The target was an EthD family reductase from Zavarzinia compransoris.

Target sequence: MEAAFDRGGLADQDLVKRAVFDHRHGEQSRAALDDNKKKIRPGANRNMIKLMVCMRRQPGMSRRDFQHYWRQVHGPMAIERAATLGIRRYVQNVTVHEEISSALAATRGTTEPYDGIDSLYWDSVEAMLNHLSTPEGGRAASELFLDHINFIDYPNSPIFIGEEVDLVGGAV

Starting minibinder sequence: MTLLEELKKIFKETLEELGADPLVVFLAHVKVTNDFGRNGGSKEDFEELLDYREKIVEEYRKKEE

Modelled complex:
């Protein structure tokens, strides 16, 4: 008999259930709060949301090899899939001036700088979820997420959703 | 059960329990893709996993229409 797969390598089976429960509860609270705040939000806008992947390169990978893979392999994969995913904008925020960036981290006592940040924009969280949950979008997203294994250190590369709020330097 | 069989089961059971709304589908996709990659799944098995997920999402989306 072949050895059974060791389920210890899988993330907690209840993670999705908990996240969905928390979202449904938070959606009720956020909707009520947003209604109250709409009247007082200065510059109420239709700002896009963005998914940020704050990347640390794989252990043993040089920054040069990371940047090459990111720009020349992963980037084109994302460009090819952007229409299917409904991505409105894709920006690679490349860590530069690493001597200064490292000095900033050391001076402040923070962790090492990320090697880069991917920013992917949608019109809204609803638009993102609607595209990513289709059969075609799910496949495209899964291929991009799986590709991260080739060049980033998953556990140390946070991913989250943000919204830009223009405070200085916005368009005229 | 193999890695592929476990992940197919987890994906189907997740949608059975929670429904197939976009958030559930997205999070289920992310979880099983991450588990697959971190446990060294083969490219051939990944294609089969993707085909299965598409089939299941379609089945549950049609039920909700």
């Amino acid at each position: 008999m072949e050895a059974a797969f060791d389920r210890g390598g899988l993330a907690d089976q209840d993670l999705v259930k908990r996240a969905v429960f928390d979202h449904r509860h938070g959606e009720q609270s956020r909707a009520a709060l947003d209604d109250n705040k709409k009247k007082i939000r200065p510059g109420a806008n239709r700002n896009m949301i963005k998914l940020m992947v704050c990347m640390r390169r794989q252990p043993g990978m040089s920054r040069r090899d990371f940047q090459h893979y990111w720009r020349q392999v992963h980037g084109p994969m994302a460009i090819e899939r952007a229409a299917t995913l409904g991505i409105r904008r894709y920006v690679q925020n490349v860590t530069v001036h690493e001597e200064i960036s490292s000095a900033l981290a050391a001076t402040r006592g923070t962790t090492e700088p990320y090697d880069g940040i991917d920013s992917l924009y949608w019109d809204s969280v609803e638009a993102m979820l609607n595209h990513l949950s289709t059969p075609e979008g799910g496949r495209a997203a899964s291929e991009l997420f799986l590709d991260h294994i080739n060049f980033i250190d998953y556990p140390n590369s946070p991913i989250f959703i943000g919204e830009e709020v223009d405070l200085v330097g916005g368009a005229v | 059960m193999t890695l592929l069989e476990e992940l197919k089961k987890i994906f189907k059971e997740t949608l059975e329990e929670l429904g197939a709304d976009p958030l559930v589908v997205f999070l289920a996709h992310v979880k099983v893709t991450n588990d697959f990659g971190r446990n060294g799944g083969s490219k051939e098995d990944f294609e089969e996993l993707l085909d299965y997920r598409e089939k299941i999402v379609e089945e549950y989306r049609k039920k909700e229409e």

All structures and binding changes described here came from computational prediction, and none was observed experimentally.

The first mutant carried L18A, in the binder's first helix. Leu18 had rested against target Val16 and Lys17, with its backbone hydrogen-bonded to target Arg24. The mutant ranked worse than the starting design, which remained the incumbent. Ala18 made no lasting contact, the binder shifted, and the salt bridge from its Glu17 to target Lys17 was lost. A methyl group was probably too short to brace this end of the helix.

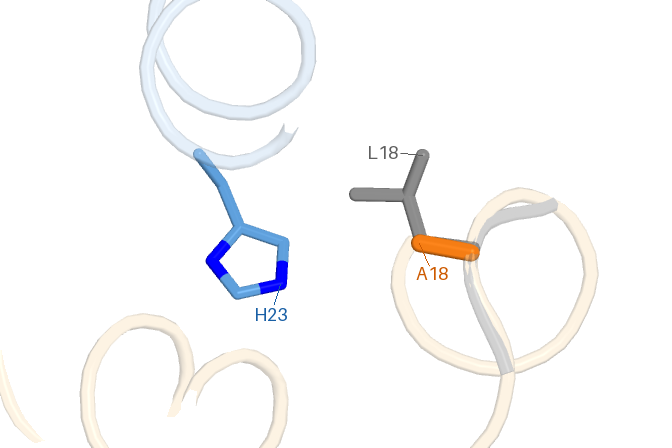
L18A near target His23, with the old binder overlaid on the new pose, the old side chain in gray, the new one in orange and target residues in blue. Throughout, dashed lines are the polar contacts of just the one model drawn; the text follows the consensus of the predictions, so the two can differ.

In the third helix, E54F replaced a glutamate that touched target Pro135 and formed a salt bridge with target Arg139. Predicted binding was reduced. The phenyl ring lay against Pro135, Gly138 and Arg139, but this nonpolar contact apparently could not make up for the lost charge pair.

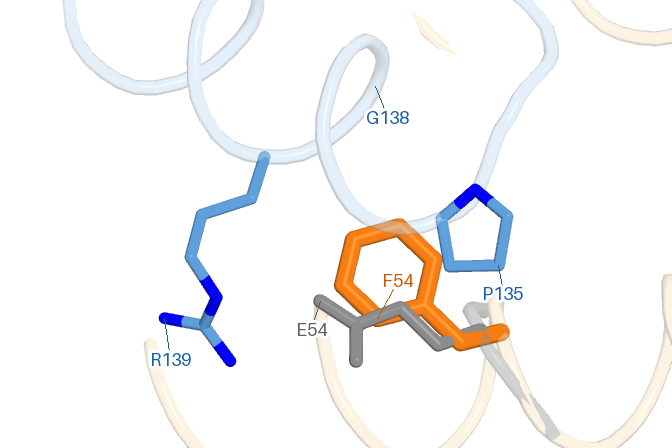
E54F with target Pro135, Gly138 and Arg139.

L27Q altered a second-helix leucine that leaned on target Val16. The mutant ranked far worse. The binder moved, leaving Gln27 only grazing target Phe5, and binder Leu3, Glu17 and Leu23 all lost contacts. A polar amide is costly to bury against nonpolar side chains, which suggested that Leu27 was a hydrophobic anchor for the pose.

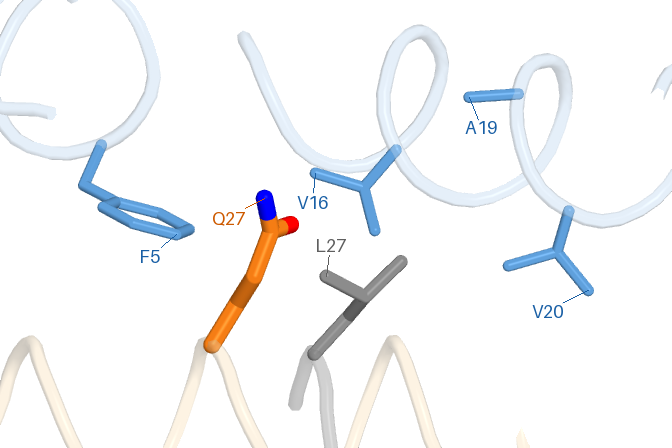
L27Q with target Phe5, Val16, Ala19 and Val20.

V57N changed a third-helix valine that had only brushed target Ser133. It was predicted to be neutral and was not retained. Asn57 hydrogen-bonded to the Ser133 backbone, but at the rim of an interface such a bond may do little more than replace one to water.

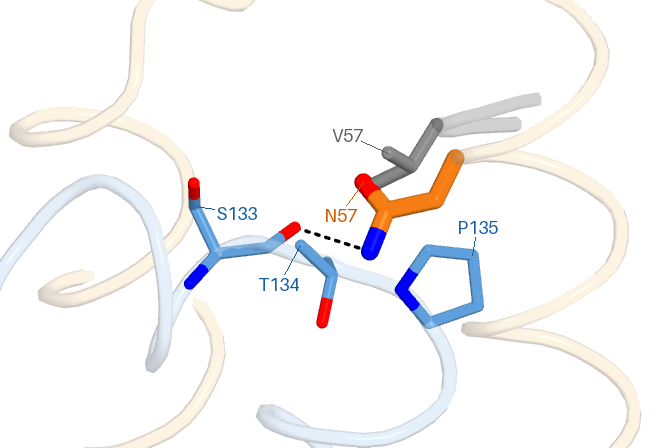
V57N with target Ser133, Thr134 and Pro135.

L18N revisited the leucine beside target Val16 and Lys17. Predicted binding was essentially unchanged, and Leu18 stayed. Asn18 still reached Val16, while binder Glu17 traded its salt bridge for a hydrogen bond to target Gln13. Taken with the alanine result, this suggested that side-chain size mattered more here than hydrophobicity.

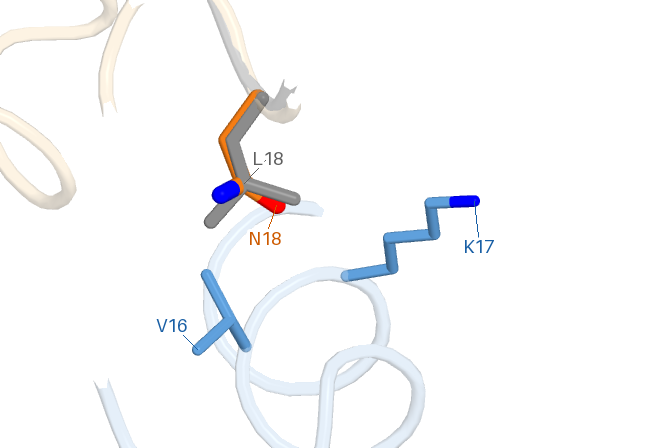
L18N with target Val16 and Lys17, the old binder overlaid on the new pose.

The first-helix mutation E6Y replaced a glutamate in marginal contact with target Phe5. The mutant ranked level with the incumbent and was set aside. Tyr6 settled against target Phe5 and Gly9, but covering this probably flexible stretch near the target's N terminus seemed to add little.

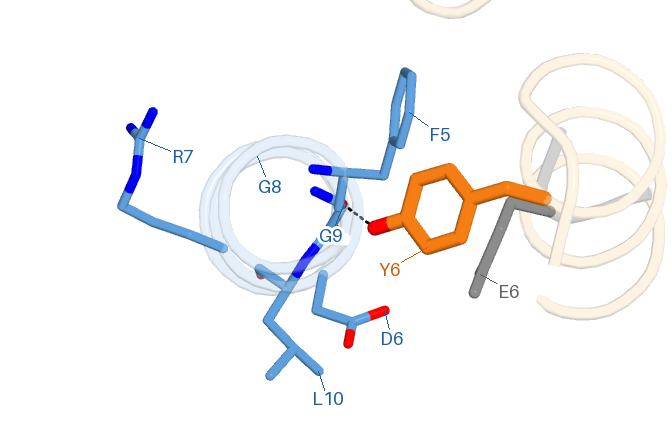
E6Y with target residues Phe5 through Leu10.

F26T substituted a small polar residue for a second-helix phenylalanine that lay against target Leu129 and Leu132. The mutation was predicted to boost binding, and the mutant became the incumbent. Thr26 kept both contacts. Binder Pro22 now reached target Asn130, binder Arg53 hydrogen-bonded to the backbone of target Gly138, and binder Glu6 paired with target Arg7. Removing the bulky ring may have let the helices seat more closely.

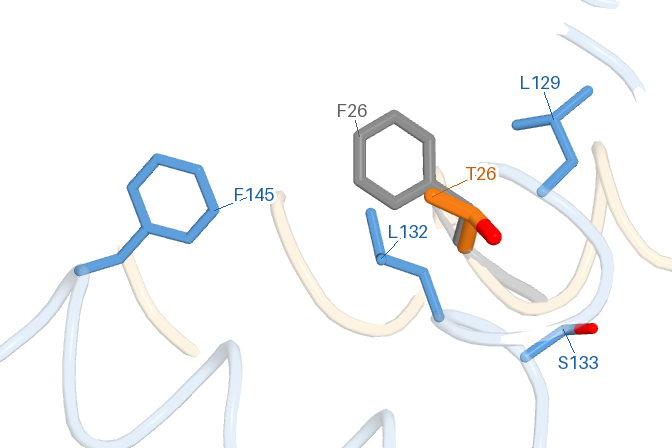
F26T with target Leu129, Leu132, Ser133 and Phe145.

G37A added a methyl group to a second-helix glycine that skimmed target Leu146 and Ile149. The predicted effect was positive, and the mutation was carried forward alongside F26T. Ala37 touched target Tyr154. Alanine also favors a helix more than glycine does, so the gain could have come from filling a small gap, steadying the helix, or both.

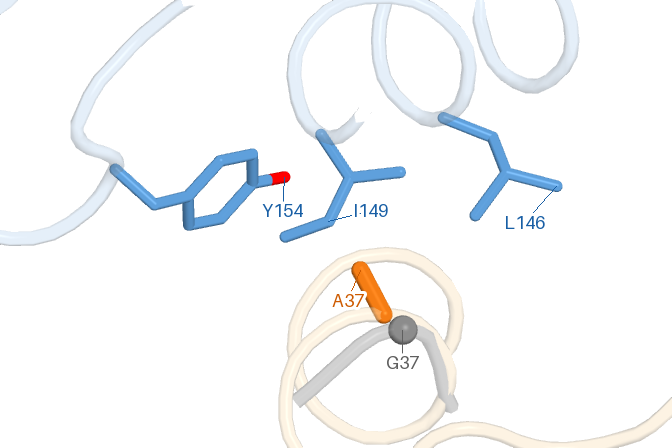
G37A with target Leu146, Ile149 and Tyr154.

One turn earlier, N34Y replaced an asparagine that touched and hydrogen-bonded to target Tyr154. The mutation was predicted to be neutral and was dropped. Tyr34 contacted target Phe145 and Tyr154 and hydrogen-bonded to target His148, but the bond to Tyr154 disappeared, as did the contact made by binder Ala37. The gains and losses plausibly cancelled.

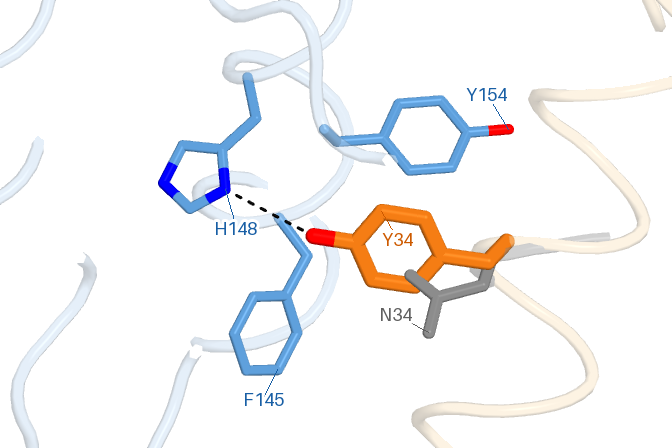
N34Y with target Phe145, His148 and Tyr154.

L50V shortened a third-helix leucine lying along target Arg139. Predicted binding did not change appreciably, so the incumbent stood. Val50 still met Arg139, suggesting that a smaller nonpolar group sufficed there. Binder Ala37 again lost touch with target Tyr154, so that contact may not have been the main benefit of G37A.

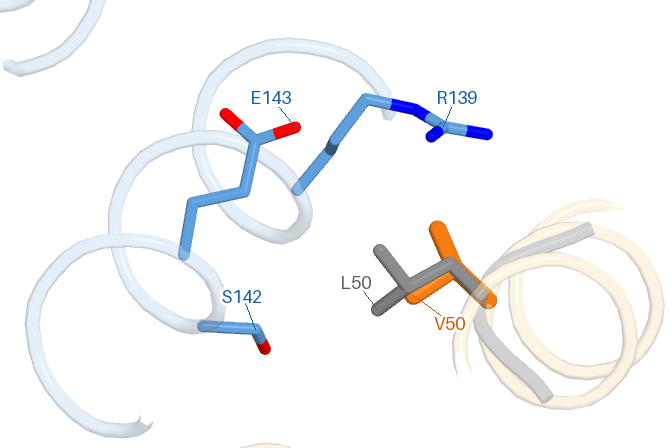
L50V with target Arg139, Ser142 and Glu143.

I10D placed a carboxylate in the first helix, where isoleucine had rested against target Gln13. Predicted binding was improved, and I10D joined F26T and G37A in the incumbent. Asp10 kept the contact and hydrogen-bonded to Gln13 through both side chain and backbone, and binder Glu13 also bonded to that glutamine. The target's amide was probably better served by polar partners than by hydrocarbon.

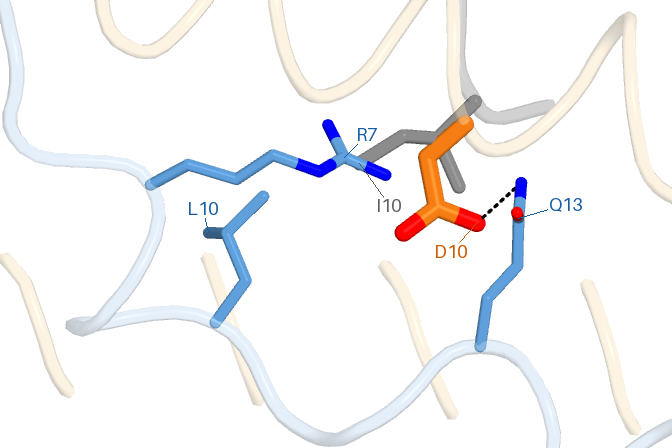
I10D with target Arg7, Leu10 and Gln13.

E54F was then tested in this background, where Glu54 still touched target Pro135 and paired with target Arg139. It was again predicted to be deleterious. Phe54 covered Pro135, Gly138 and Arg139 as before, and binder His29 and Arg53 lost hydrogen bonds to the target backbone. The salt bridge was forfeited in both backgrounds, making its loss the likeliest cause.

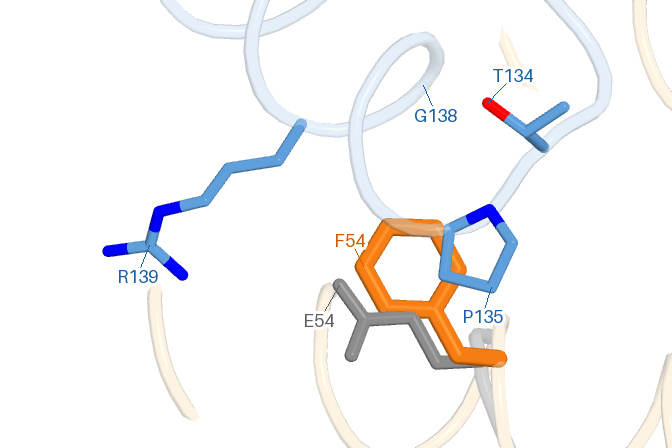
E54F in the updated binder, with target Thr134, Pro135, Gly138 and Arg139.

R38K exchanged basic residues in the second helix, where the arginine made only glancing contact with target Ala11. The predicted effect was negligible, and Arg38 was kept. Lys38 lay against target Tyr154 instead. With charge preserved at a peripheral site, the two side chains appeared interchangeable.

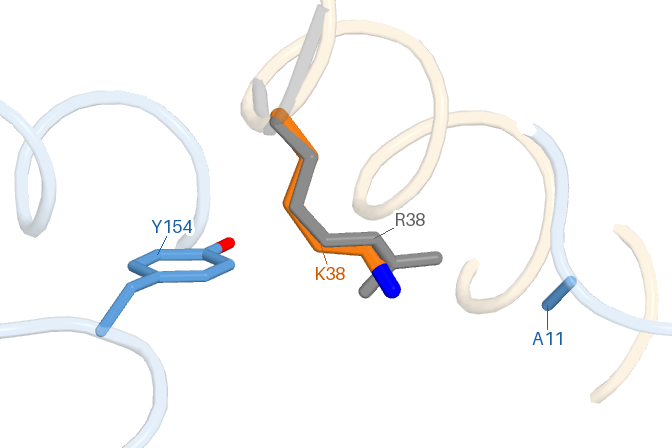
R38K with target Ala11 and Tyr154.

E17P, late in the first helix, removed a glutamate that contacted target Lys17 and formed a salt bridge with it. The mutant ranked on a par with the incumbent and was not adopted. Pro17 had no persistent partner, and binder Asp10, Thr26 and His29 lost hydrogen bonds. The contacts did not explain this tolerance, although the Lys17 pair had also been dispensable in L18N.

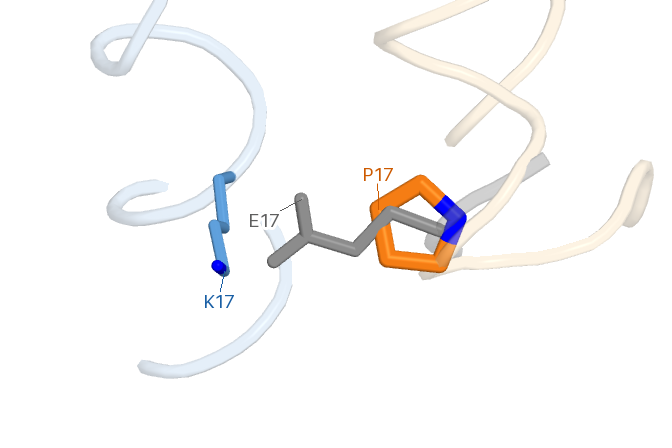
E17P with target Lys17.

Early in the second helix, L23I altered a leucine nestled among target Val20, His23 and Leu129. Predicted binding was unchanged, and the leucine remained. Ile23 lost Val20 but held the other two, so a similarly sized hydrophobic residue seemed adequate.

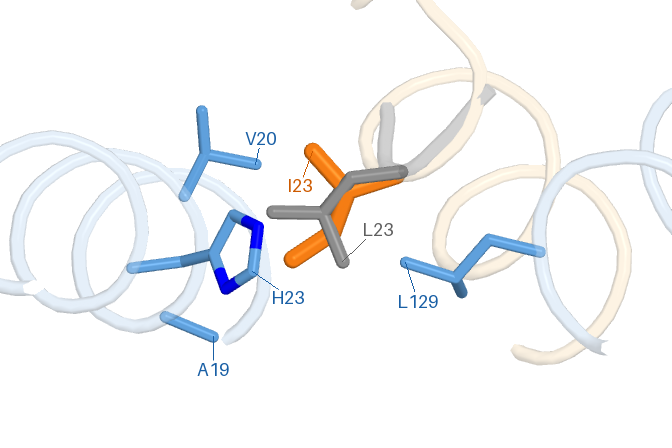
L23I with target Ala19, Val20, His23 and Leu129.

L3I made the same substitution near the binder's N terminus, where leucine touched target Phe5. This too was predicted to be neutral and was left out. Ile3 made no stable contact with the target, implying that the Phe5 interaction contributed little.

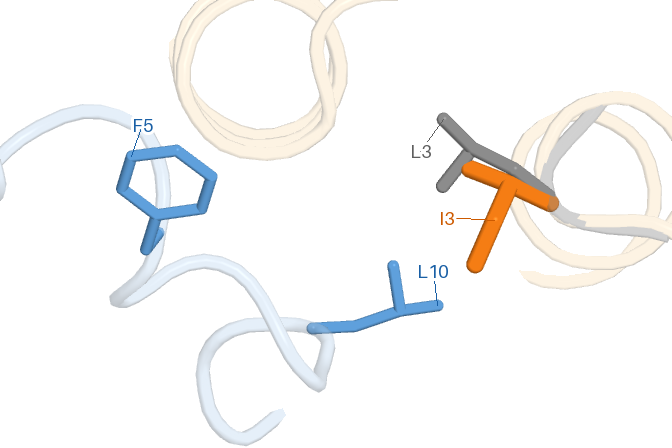
L3I with target Phe5 and Leu10.

H29T replaced a second-helix histidine that hydrogen-bonded to the backbone of target Leu132. The mutant ranked neither better nor worse, and His29 was retained. Thr29 only grazed target Gly138 and Ser142, and binder Arg53 lost its hydrogen bonds to them. New contacts, including a salt bridge from binder Asp10 to target Arg7, may have compensated.

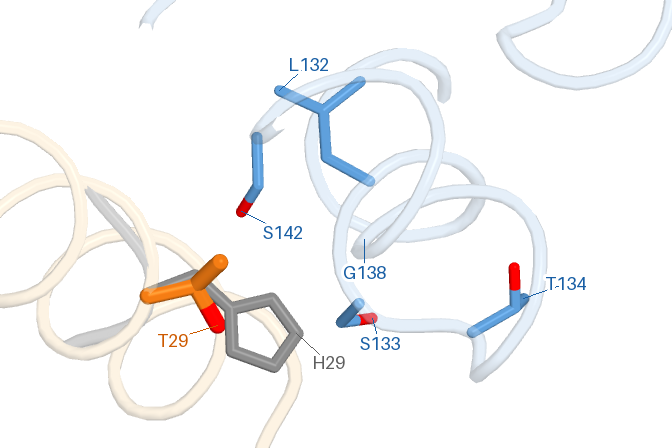
H29T with target Leu132, Ser133, Thr134, Gly138 and Ser142.

L50T returned to the leucine alongside target Arg139. The mutation was predicted to diminish binding and was discarded. Thr50 still touched Arg139, while binder His29 and Arg53 lost their bonds to the target backbone. Those bonds had also been lost in the neutral H29T mutant, so they were an incomplete explanation. Because the similarly shaped valine was tolerated, the likelier cause was a hydroxyl placed against the aliphatic stem of Arg139.

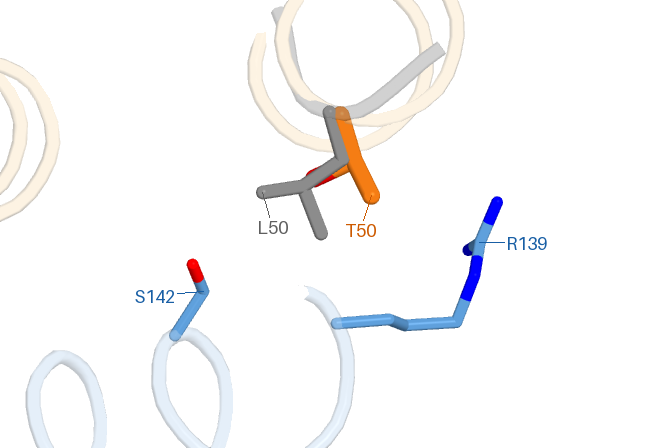
L50T with target Arg139 and Ser142.

L7I changed a first-helix leucine in contact with target Leu10. Predicted binding stayed about the same, and the incumbent was kept. Ile7 preserved the contact, as expected of a conservative hydrophobic swap, and binder Arg61 lost a hydrogen bond to target Ser133 without evident cost.

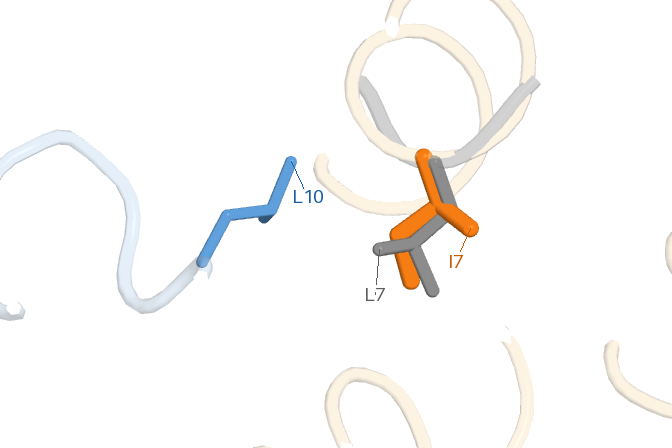
L7I with target Leu10.

The best design overall combined I10D, F26T and G37A. It ranked far better than the starting design, and its interface was predicted with confidence.

Final sequence: MTLLEELKKDFKETLEELGADPLVVTLAHVKVTNDFARNGGSKEDFEELLDYREKIVEEYRKKEE

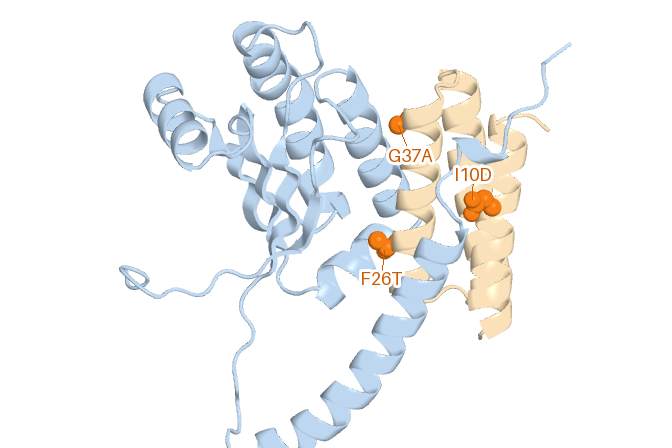
The final complex, with the target in pale blue, the binder in pale orange and the side chains that differ from the start as orange spheres.

Taken together, the predictions favored a binder whose second helix carried a hydrophobic anchor, Leu27, against target Val16, supported by leucine or isoleucine at position 23. Small residues were preferred elsewhere on that helix: threonine over phenylalanine at position 26, beside target Leu129 and Leu132, and alanine over glycine at position 37, near target Tyr154. On the first helix, the models favored aspartate at position 10 as a hydrogen-bonding partner for target Gln13, and a side chain larger than alanine at position 18. On the third, they favored meeting target Arg139 with both a nonpolar residue at position 50 and a glutamate at position 54. Binder Glu47 and Asp51 also paired with that arginine, but were not varied.

The changes to avoid, according to the predictions, were glutamine at position 27 above all, followed by alanine at 18, threonine at 50 and phenylalanine at 54. Added aromatic contacts or hydrogen bonds at binder positions 6, 34 and 57 brought no predicted benefit.